User: What chemical problem does this site on the B30.2/SPRY domain-containing protein from Streblomastix strix pose?

Target: MSQLVPANSSVLKDVLIEGNIFTHTKENQNFAPIVFDPAISSGIYKVEIHPIEALLGIGIGYESNCFEQNEEACARGFDRIVYYDNSGLMRHIGPYVAGNARFDSLKRVAMEVNMDVNPRTLTFFVNDVEQKNYVTWLPPSIKFYAYFYNKGAQFKVFNFEKLAEPTAKHGVSTKKYKFGEDWKN

Starting minibinder: MVREAYEEFKESGDEEAAKEFVELYAEAIESGEPEVSDDELETTFESLLINDRIFNRPEYRRYLRR

Predicted structure:
Amino acid sequence: MSQLVPANSSVLKDVLIEGNIFTHTKENQNFAPIVFDPAISSGIYKVEIHPIEALLGIGIGYESNCFEQNEEACARGFDRIVYYDNSGLMRHIGPYVAGNARFDSLKRVAMEVNMDVNPRTLTFFVNDVEQKNYVTWLPPSIKFYAYFYNKGAQFKVFNFEKLAEPTAKHGVSTKKYKFGEDWKN
Amino acid sequence: MVREAYEEFKESGDEEAAKEFVELYAEAIESGEPEVSDDELETTFESLLINDRIFNRPEYRRYLRR
Repeated sequence: MSQLVPANSSVLKDVLIEGNIFTHTKENQNFAPIVFDPAISSGIYKVEIHPIEALLGIGIGYESNCFEQNEEACARGFDRIVYYDNSGLMRHIGPYVAGNARFDSLKRVAMEVNMDVNPRTLTFFVNDVEQKNYVTWLPPSIKFYAYFYNKGAQFKVFNFEKLAEPTAKHGVSTKKYKFGEDWKN
Repeated sequence: MVREAYEEFKESGDEEAAKEFVELYAEAIESGEPEVSDDELETTFESLLINDRIFNRPEYRRYLRR
């Protein structure tokens, strides 16, 4: 229904936006974390992203989440975000968590938030396959983000939709991690 | 050695295990060991160097792609 729109910030000085395609235009080794409006506080939403070239990571953060030019996604602390990177690592407070798939230009990635269930959840998909590790107890309002680091890196936001029903199954093979908790195993 | 450190890091997620993996992988780059051509290890190595502040030091910058 609505589209994700990059939040206005100094990060956009390093990004060329062509419709739903985002390209890093600054020199290499320059963080460009893009936060997307709108904040999601109710409903079930799923966004699909194609990491065309060197997409570094994706995730969510608090509604107040914002970045300045050349800041890491974790610049304000890992406790303010959920981080899922192209190597398959997930993180919040504490250690990295392995088990989710790596992603690259051969993969499509998706994030699904369910803000209508208690506790609220975030679930990841790679090529439509629900990932092992998901996050529970999301804050009451969140924003999506994606980020890249090197000149010429590029991703496409190609689907953002409100769902009538969740597509996440959360079956016996999945493991949940609580937002706001140390994720030590 | 490098693969063992990688697997230990994946199991624990600890920053000390991350450090061990990163240091061994960097040494393997310097010595030309075959494991450095493994995409999975390389992707994890680069991600850690970019995203973890404990590796935000000059000695690691040369391993990052342009």

Reply: Its strands and loops mix aromatic and aliphatic side chains with charged ones, so a binder must cover greasy surface without stranding polar groups. All structures and binding outcomes here are computed, not measured.

User: What is the expected effect of G13M/D52L/R53K on the starting design?

Reply: Binding is likely much impaired. Binder loop residues Gly13 and Asp52 hydrogen-bond to target Tyr96, while Asp52 and Arg53 form salt bridges with target Arg91 and Glu72. The mutant has no reliable pose, and no single substitution can be blamed.

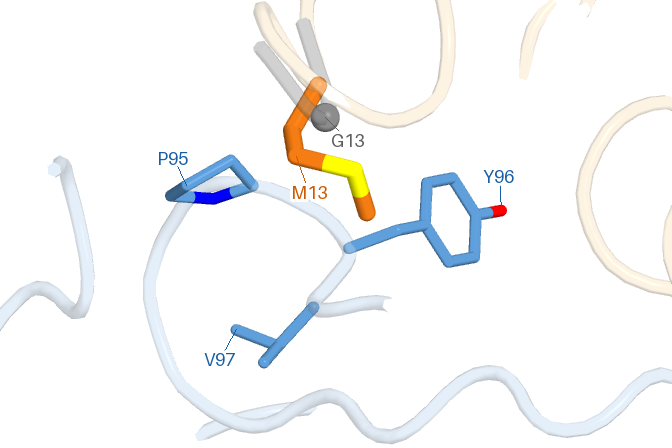
G13M overlaid on the earlier pose near Pro95, Tyr96 and Val97, with the old side chain gray, the new orange and target residues blue. The close-ups each come from a single predicted structure, whose polar contacts are dashed; the text goes by what most predictions agree on, which may be fewer bonds.

User: Does N51L improve binding?

Reply: No, predicted binding is far worse. Asn51, in binder helix 3, hydrogen-bonds to target Tyr83 and Tyr147. Leucine cannot, and this design may depend on those bonds, since no convincing complex emerges.

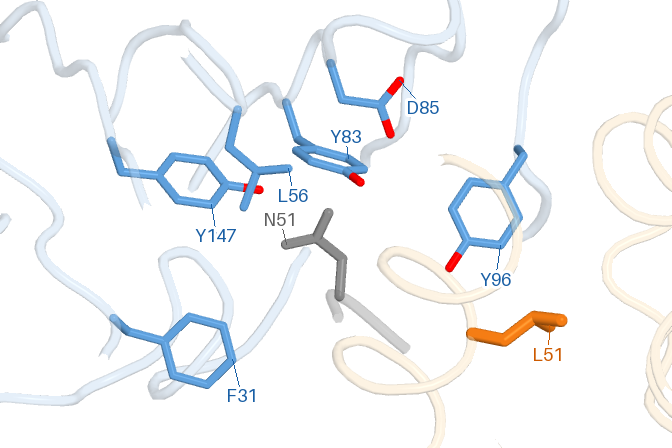
N51L overlaid on the earlier pose near Tyr83 and Tyr147.

User: Does T44L push affinity up or down?

Reply: Sharply down, in the prediction. Thr44, in binder helix 3, only grazes target Ser87 and Leu89. Such light contacts do not explain why the mutant's placement becomes uncertain.

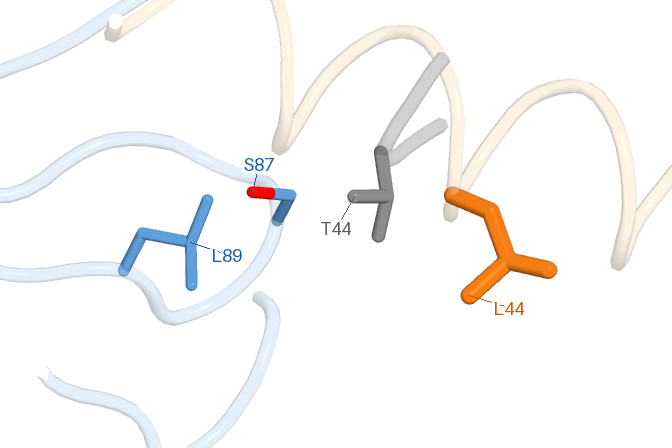
T44L overlaid on the earlier pose beside Ser87 and Leu89.

User: Would R53G be a step backward?

Reply: Yes, a large predicted one. Binder Arg53 lies against target Glu72, pairs with its charge and hydrogen-bonds to the Ala75 backbone. Glycine offers no side chain and probably loosens the loop; no dependable pose remains.

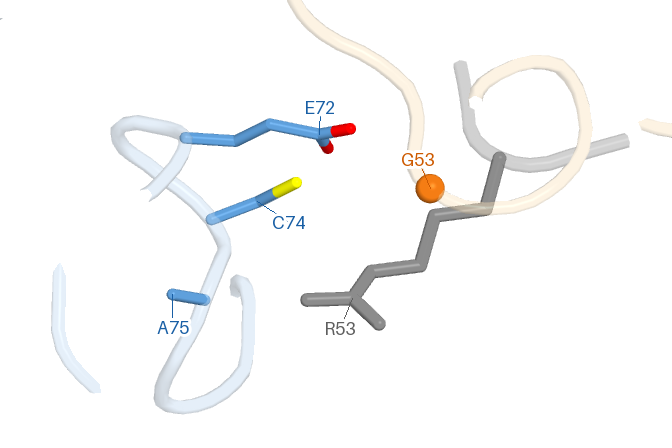
R53G near Glu72, Cys74 and Ala75.

User: What should I expect from T43Y?

Reply: Likely weaker binding. Thr43, in binder helix 3, rests against target loop residues Asn86 and Ser87. A bulky ring may fit poorly there, though the mutant's pose is too uncertain to tell.

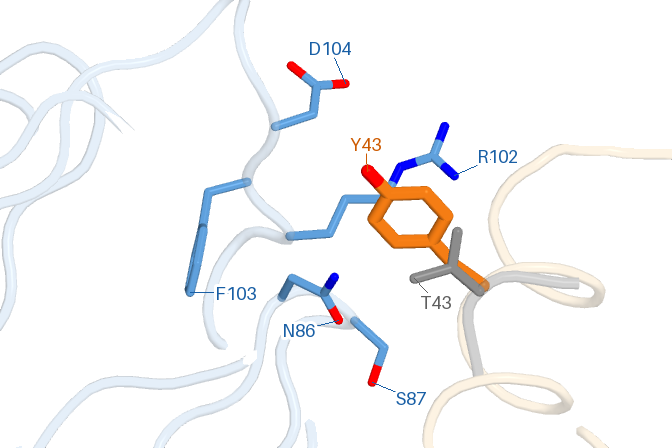
T43Y near Asn86, Ser87 and Arg102.

User: Does I50D help?

Reply: No, modelled binding falls steeply. Ile50, in binder helix 3, nestles against target Phe31, Leu56 and Tyr149. Burying a carboxylate in that greasy patch is presumably costly, and the mutant finds no credible fit.

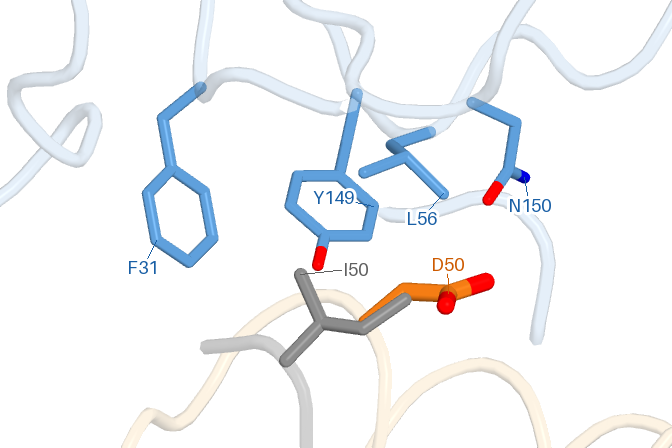
I50D among Phe31, Leu56 and Tyr149.

User: Up or down with T44D/R61K/L64Y?

Reply: Predicted affinity goes far down. Binder Thr44 brushes target Ser87 and Leu89, Arg61 in binder helix 4 brushes target Gln29, and the binder's loop residue Leu64 leans on Gln29 and Tyr149. With three changes and no trustworthy pose, the cause is unresolved.

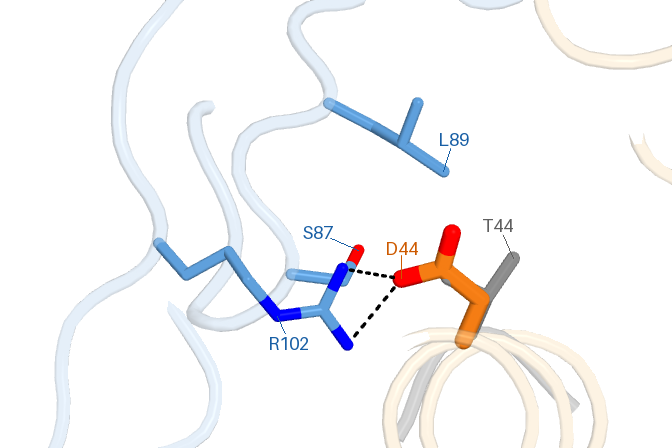
T44D near Ser87, Leu89 and Arg102.

User: Is R53P a step backward?

Reply: No, a predicted step forward, making this mutant the incumbent. Binder position 53 gives up target Glu72 and Ala75, and proline settles against Cys74 and Phe78. Binder Ser47 also switches its hydrogen bonding from target Tyr83 and Asp85 to Asn86. The salt bridge thus appears dispensable; proline may supply both nonpolar contact and the loop stiffness that glycine lacks.

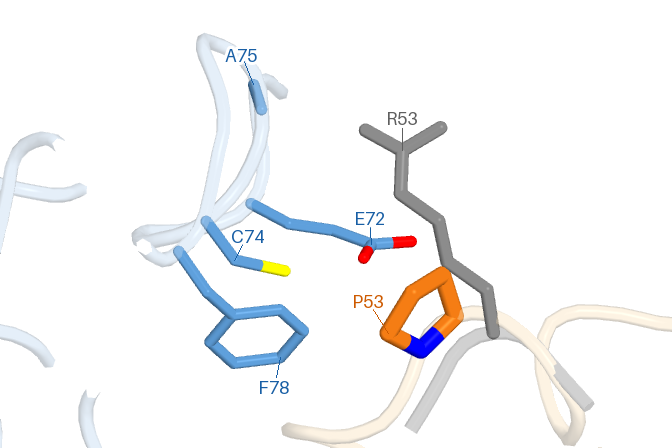
R53P near Glu72, Cys74, Ala75 and Phe78.

User: How should K10Y/D14A/P53V compare with that incumbent?

Reply: It is likely far weaker, with no well-defined pose. Lys10, in binder helix 1, touches target Ala98, and binder loop residue Asp14 skims target Pro95. Valine could loosen the loop that Pro53 holds against Cys74 and Phe78, but its effect is not isolated.

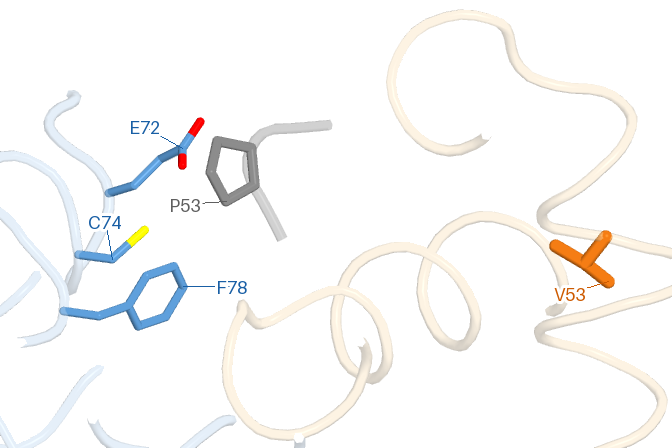
P53V overlaid on the earlier pose near Cys74 and Phe78.

User: Does R61W tighten binding?

Reply: No, computed binding is much worse. In the incumbent, binder Arg61 lies on target Phe31 and hydrogen-bonds to Tyr149. Rigid, bulky tryptophan may be unable to reproduce that arrangement, and the mutant cannot be placed reliably.

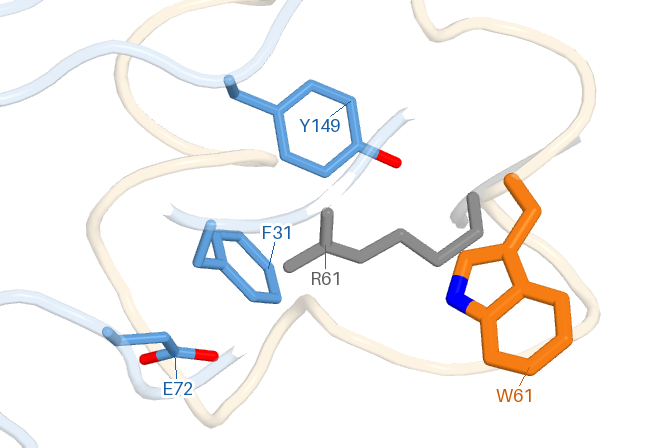
R61W near Phe31, Glu72 and Tyr149.

User: Which way does K10L/D39E/S47N move affinity?

Reply: Up, by prediction, so it becomes the incumbent. The substituted binder positions keep their partners: Leu10 touches target Ala98, and in helix 3, Glu39 grazes Arg102 and Asn47 hydrogen-bonds to Asn86.

The changes lie elsewhere. Binder Glu40 and Thr44 gain hydrogen bonds with target Arg102, binder Thr43 shifts from Asn86 and Ser87 to Asp104, and binder Leu64 eases off Tyr149. The new bonds may explain the gain, but no one substitution can take credit.

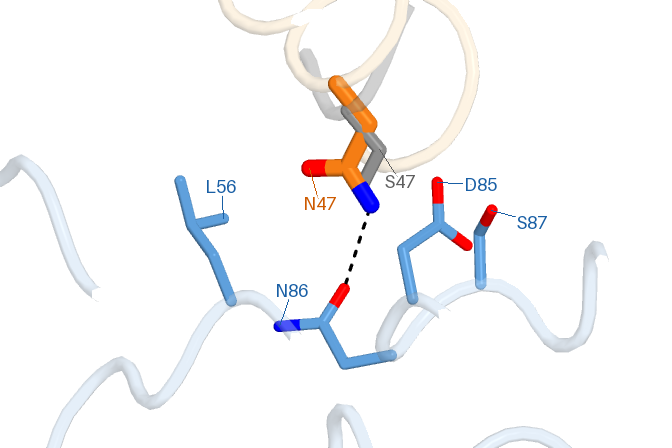
S47N near Leu56, Asp85, Asn86 and Ser87.

User: Would T43D/N56I/L64W set the binder back?

Reply: Yes, predicted binding worsens greatly, leaving no convincing pose. Binder Thr43 now rests on target Asp104, where another aspartate could be repelled. Binder loop residues Asn56 and Leu64 only skim target Glu72 and Tyr149, but their substitutions may also contribute.

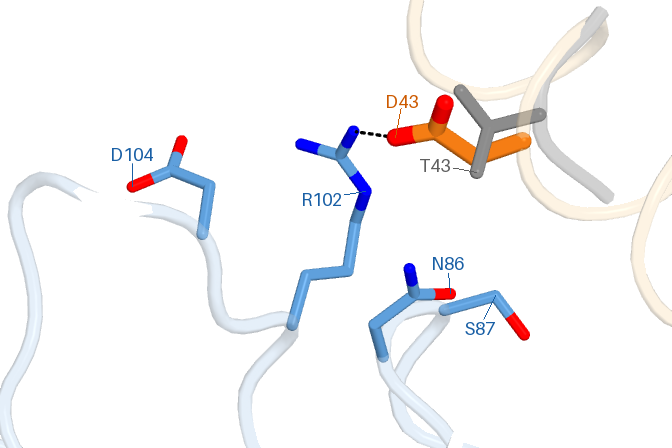
T43D near Arg102 and Asp104.

User: What is the outlook for I50D in this incumbent?

Reply: Likely severe impairment again. Binder Ile50 still sits against target Phe31 and Tyr149, and aspartate yields no dependable complex. Two backgrounds now suggest that this patch disfavors a negative charge.

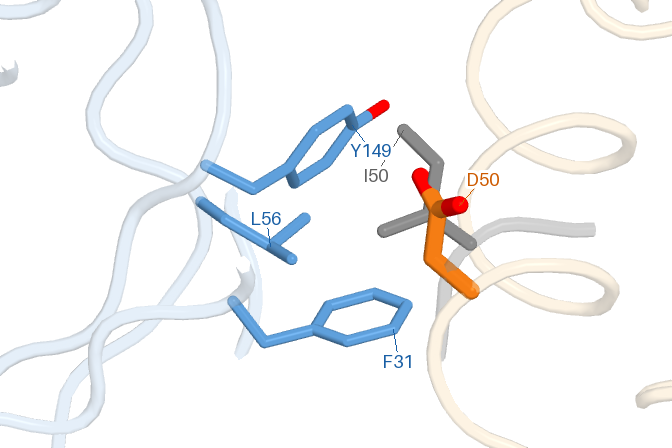
I50D beside Phe31, Leu56 and Tyr149.

User: Does N51L make this incumbent bind better?

Reply: Yes, predicted binding rises, and the mutant takes over as incumbent. Binder Asn51 has by now lost its hydrogen bonds and merely rests on target Tyr83. Leucine reaches Leu56, Tyr83, Asp85 and Tyr147. Binder Pro53 and Leu64 regain contact with target Phe78 and Tyr149, while binder Thr43 leaves Asp104.

The same substitution fares badly in the starting design, plausibly because it breaks hydrogen bonds there, whereas here it replaces an underused polar group with broader packing.

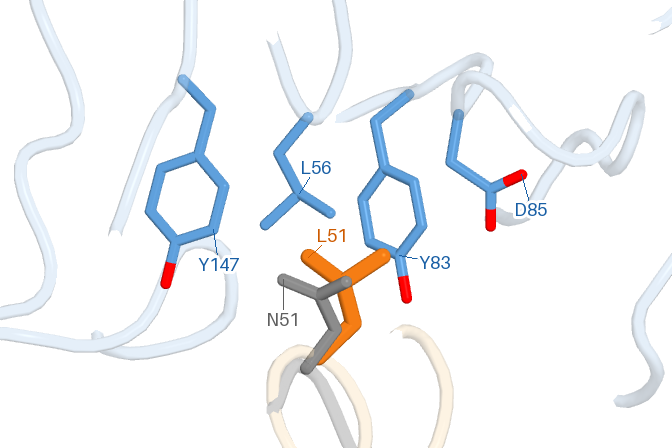
N51L among Leu56, Tyr83, Asp85 and Tyr147.

User: Does V36E raise or lower affinity?

Reply: Neither, the prediction suggests, so the incumbent stays. Binder position 36 lies in a loop and makes no lasting target contact with either side chain. Binder Thr43 picks up target Asp104 and binder Ile50 loses Leu56, to little net effect.

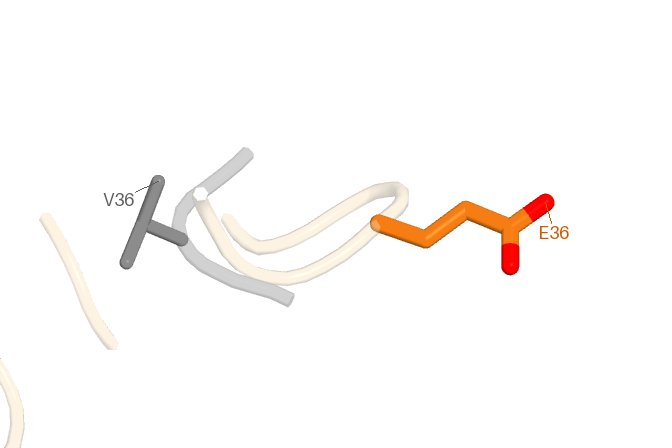
V36E with the old binder overlaid on the new pose and no target residue near enough to draw.

User: Would Y6L be a step backward?

Reply: No, more like standing still in predicted binding, and the incumbent is kept. Tyr6, in binder helix 1, only grazes target Arg102, and leucine loses that touch. Binder Thr43 gains contact with target Ser87 and a hydrogen bond to Asp104, perhaps offset by binder Glu39 nearing Asp104's like charge and binder Ile50 leaving Leu56.

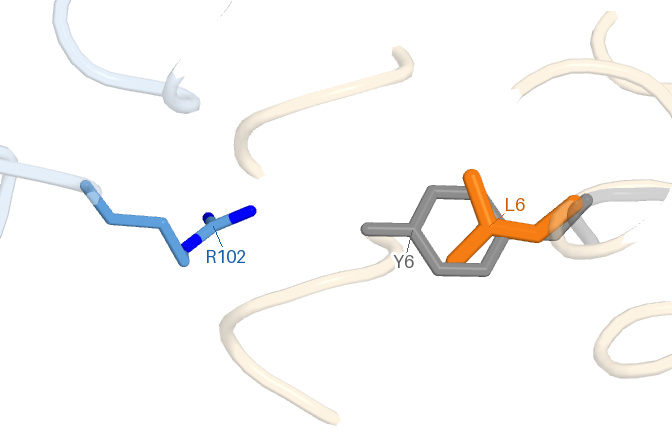
Y6L near Arg102.

User: Which design comes out best?

Reply: The one carrying K10L/D39E/S47N/N51L/R53P, which has a confidently modelled interface and is predicted to bind far better than the start.

Final sequence: MVREAYEEFLESGDEEAAKEFVELYAEAIESGEPEVSDEELETTFENLLILDPIFNRPEYRRYLRR

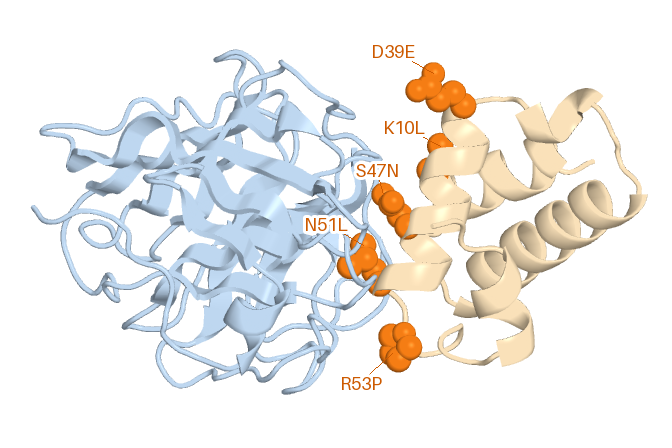
The final complex, with the target pale blue, the binder pale orange and the side chains changed from the start as orange spheres.

User: So what does this target want from a binder?

Reply: The predictions favor a nonpolar center: binder Ile50 against target Phe31, Leu56 and Tyr149, and compact, rigid Pro53 against Cys74 and Phe78. Leucine at binder position 51 suits target Tyr83 and Tyr147, but is favored only in the background where asparagine no longer hydrogen-bonds to them.

Binder Phe9, Leu10 and Leu48 cover target Leu89, Ala98 and Tyr96. Polar anchors surround this packing: binder Asp52 to target Arg91 and Tyr96, the Gly13 backbone to Tyr96, and Asn47 to Asn86. None of these six positions is tested alone.

The predictions disfavor aspartate at binder position 50, glycine at 53, and the bulkier Tyr43, Leu44 and Trp61, while positions 6 and 36 tolerate the changes tried.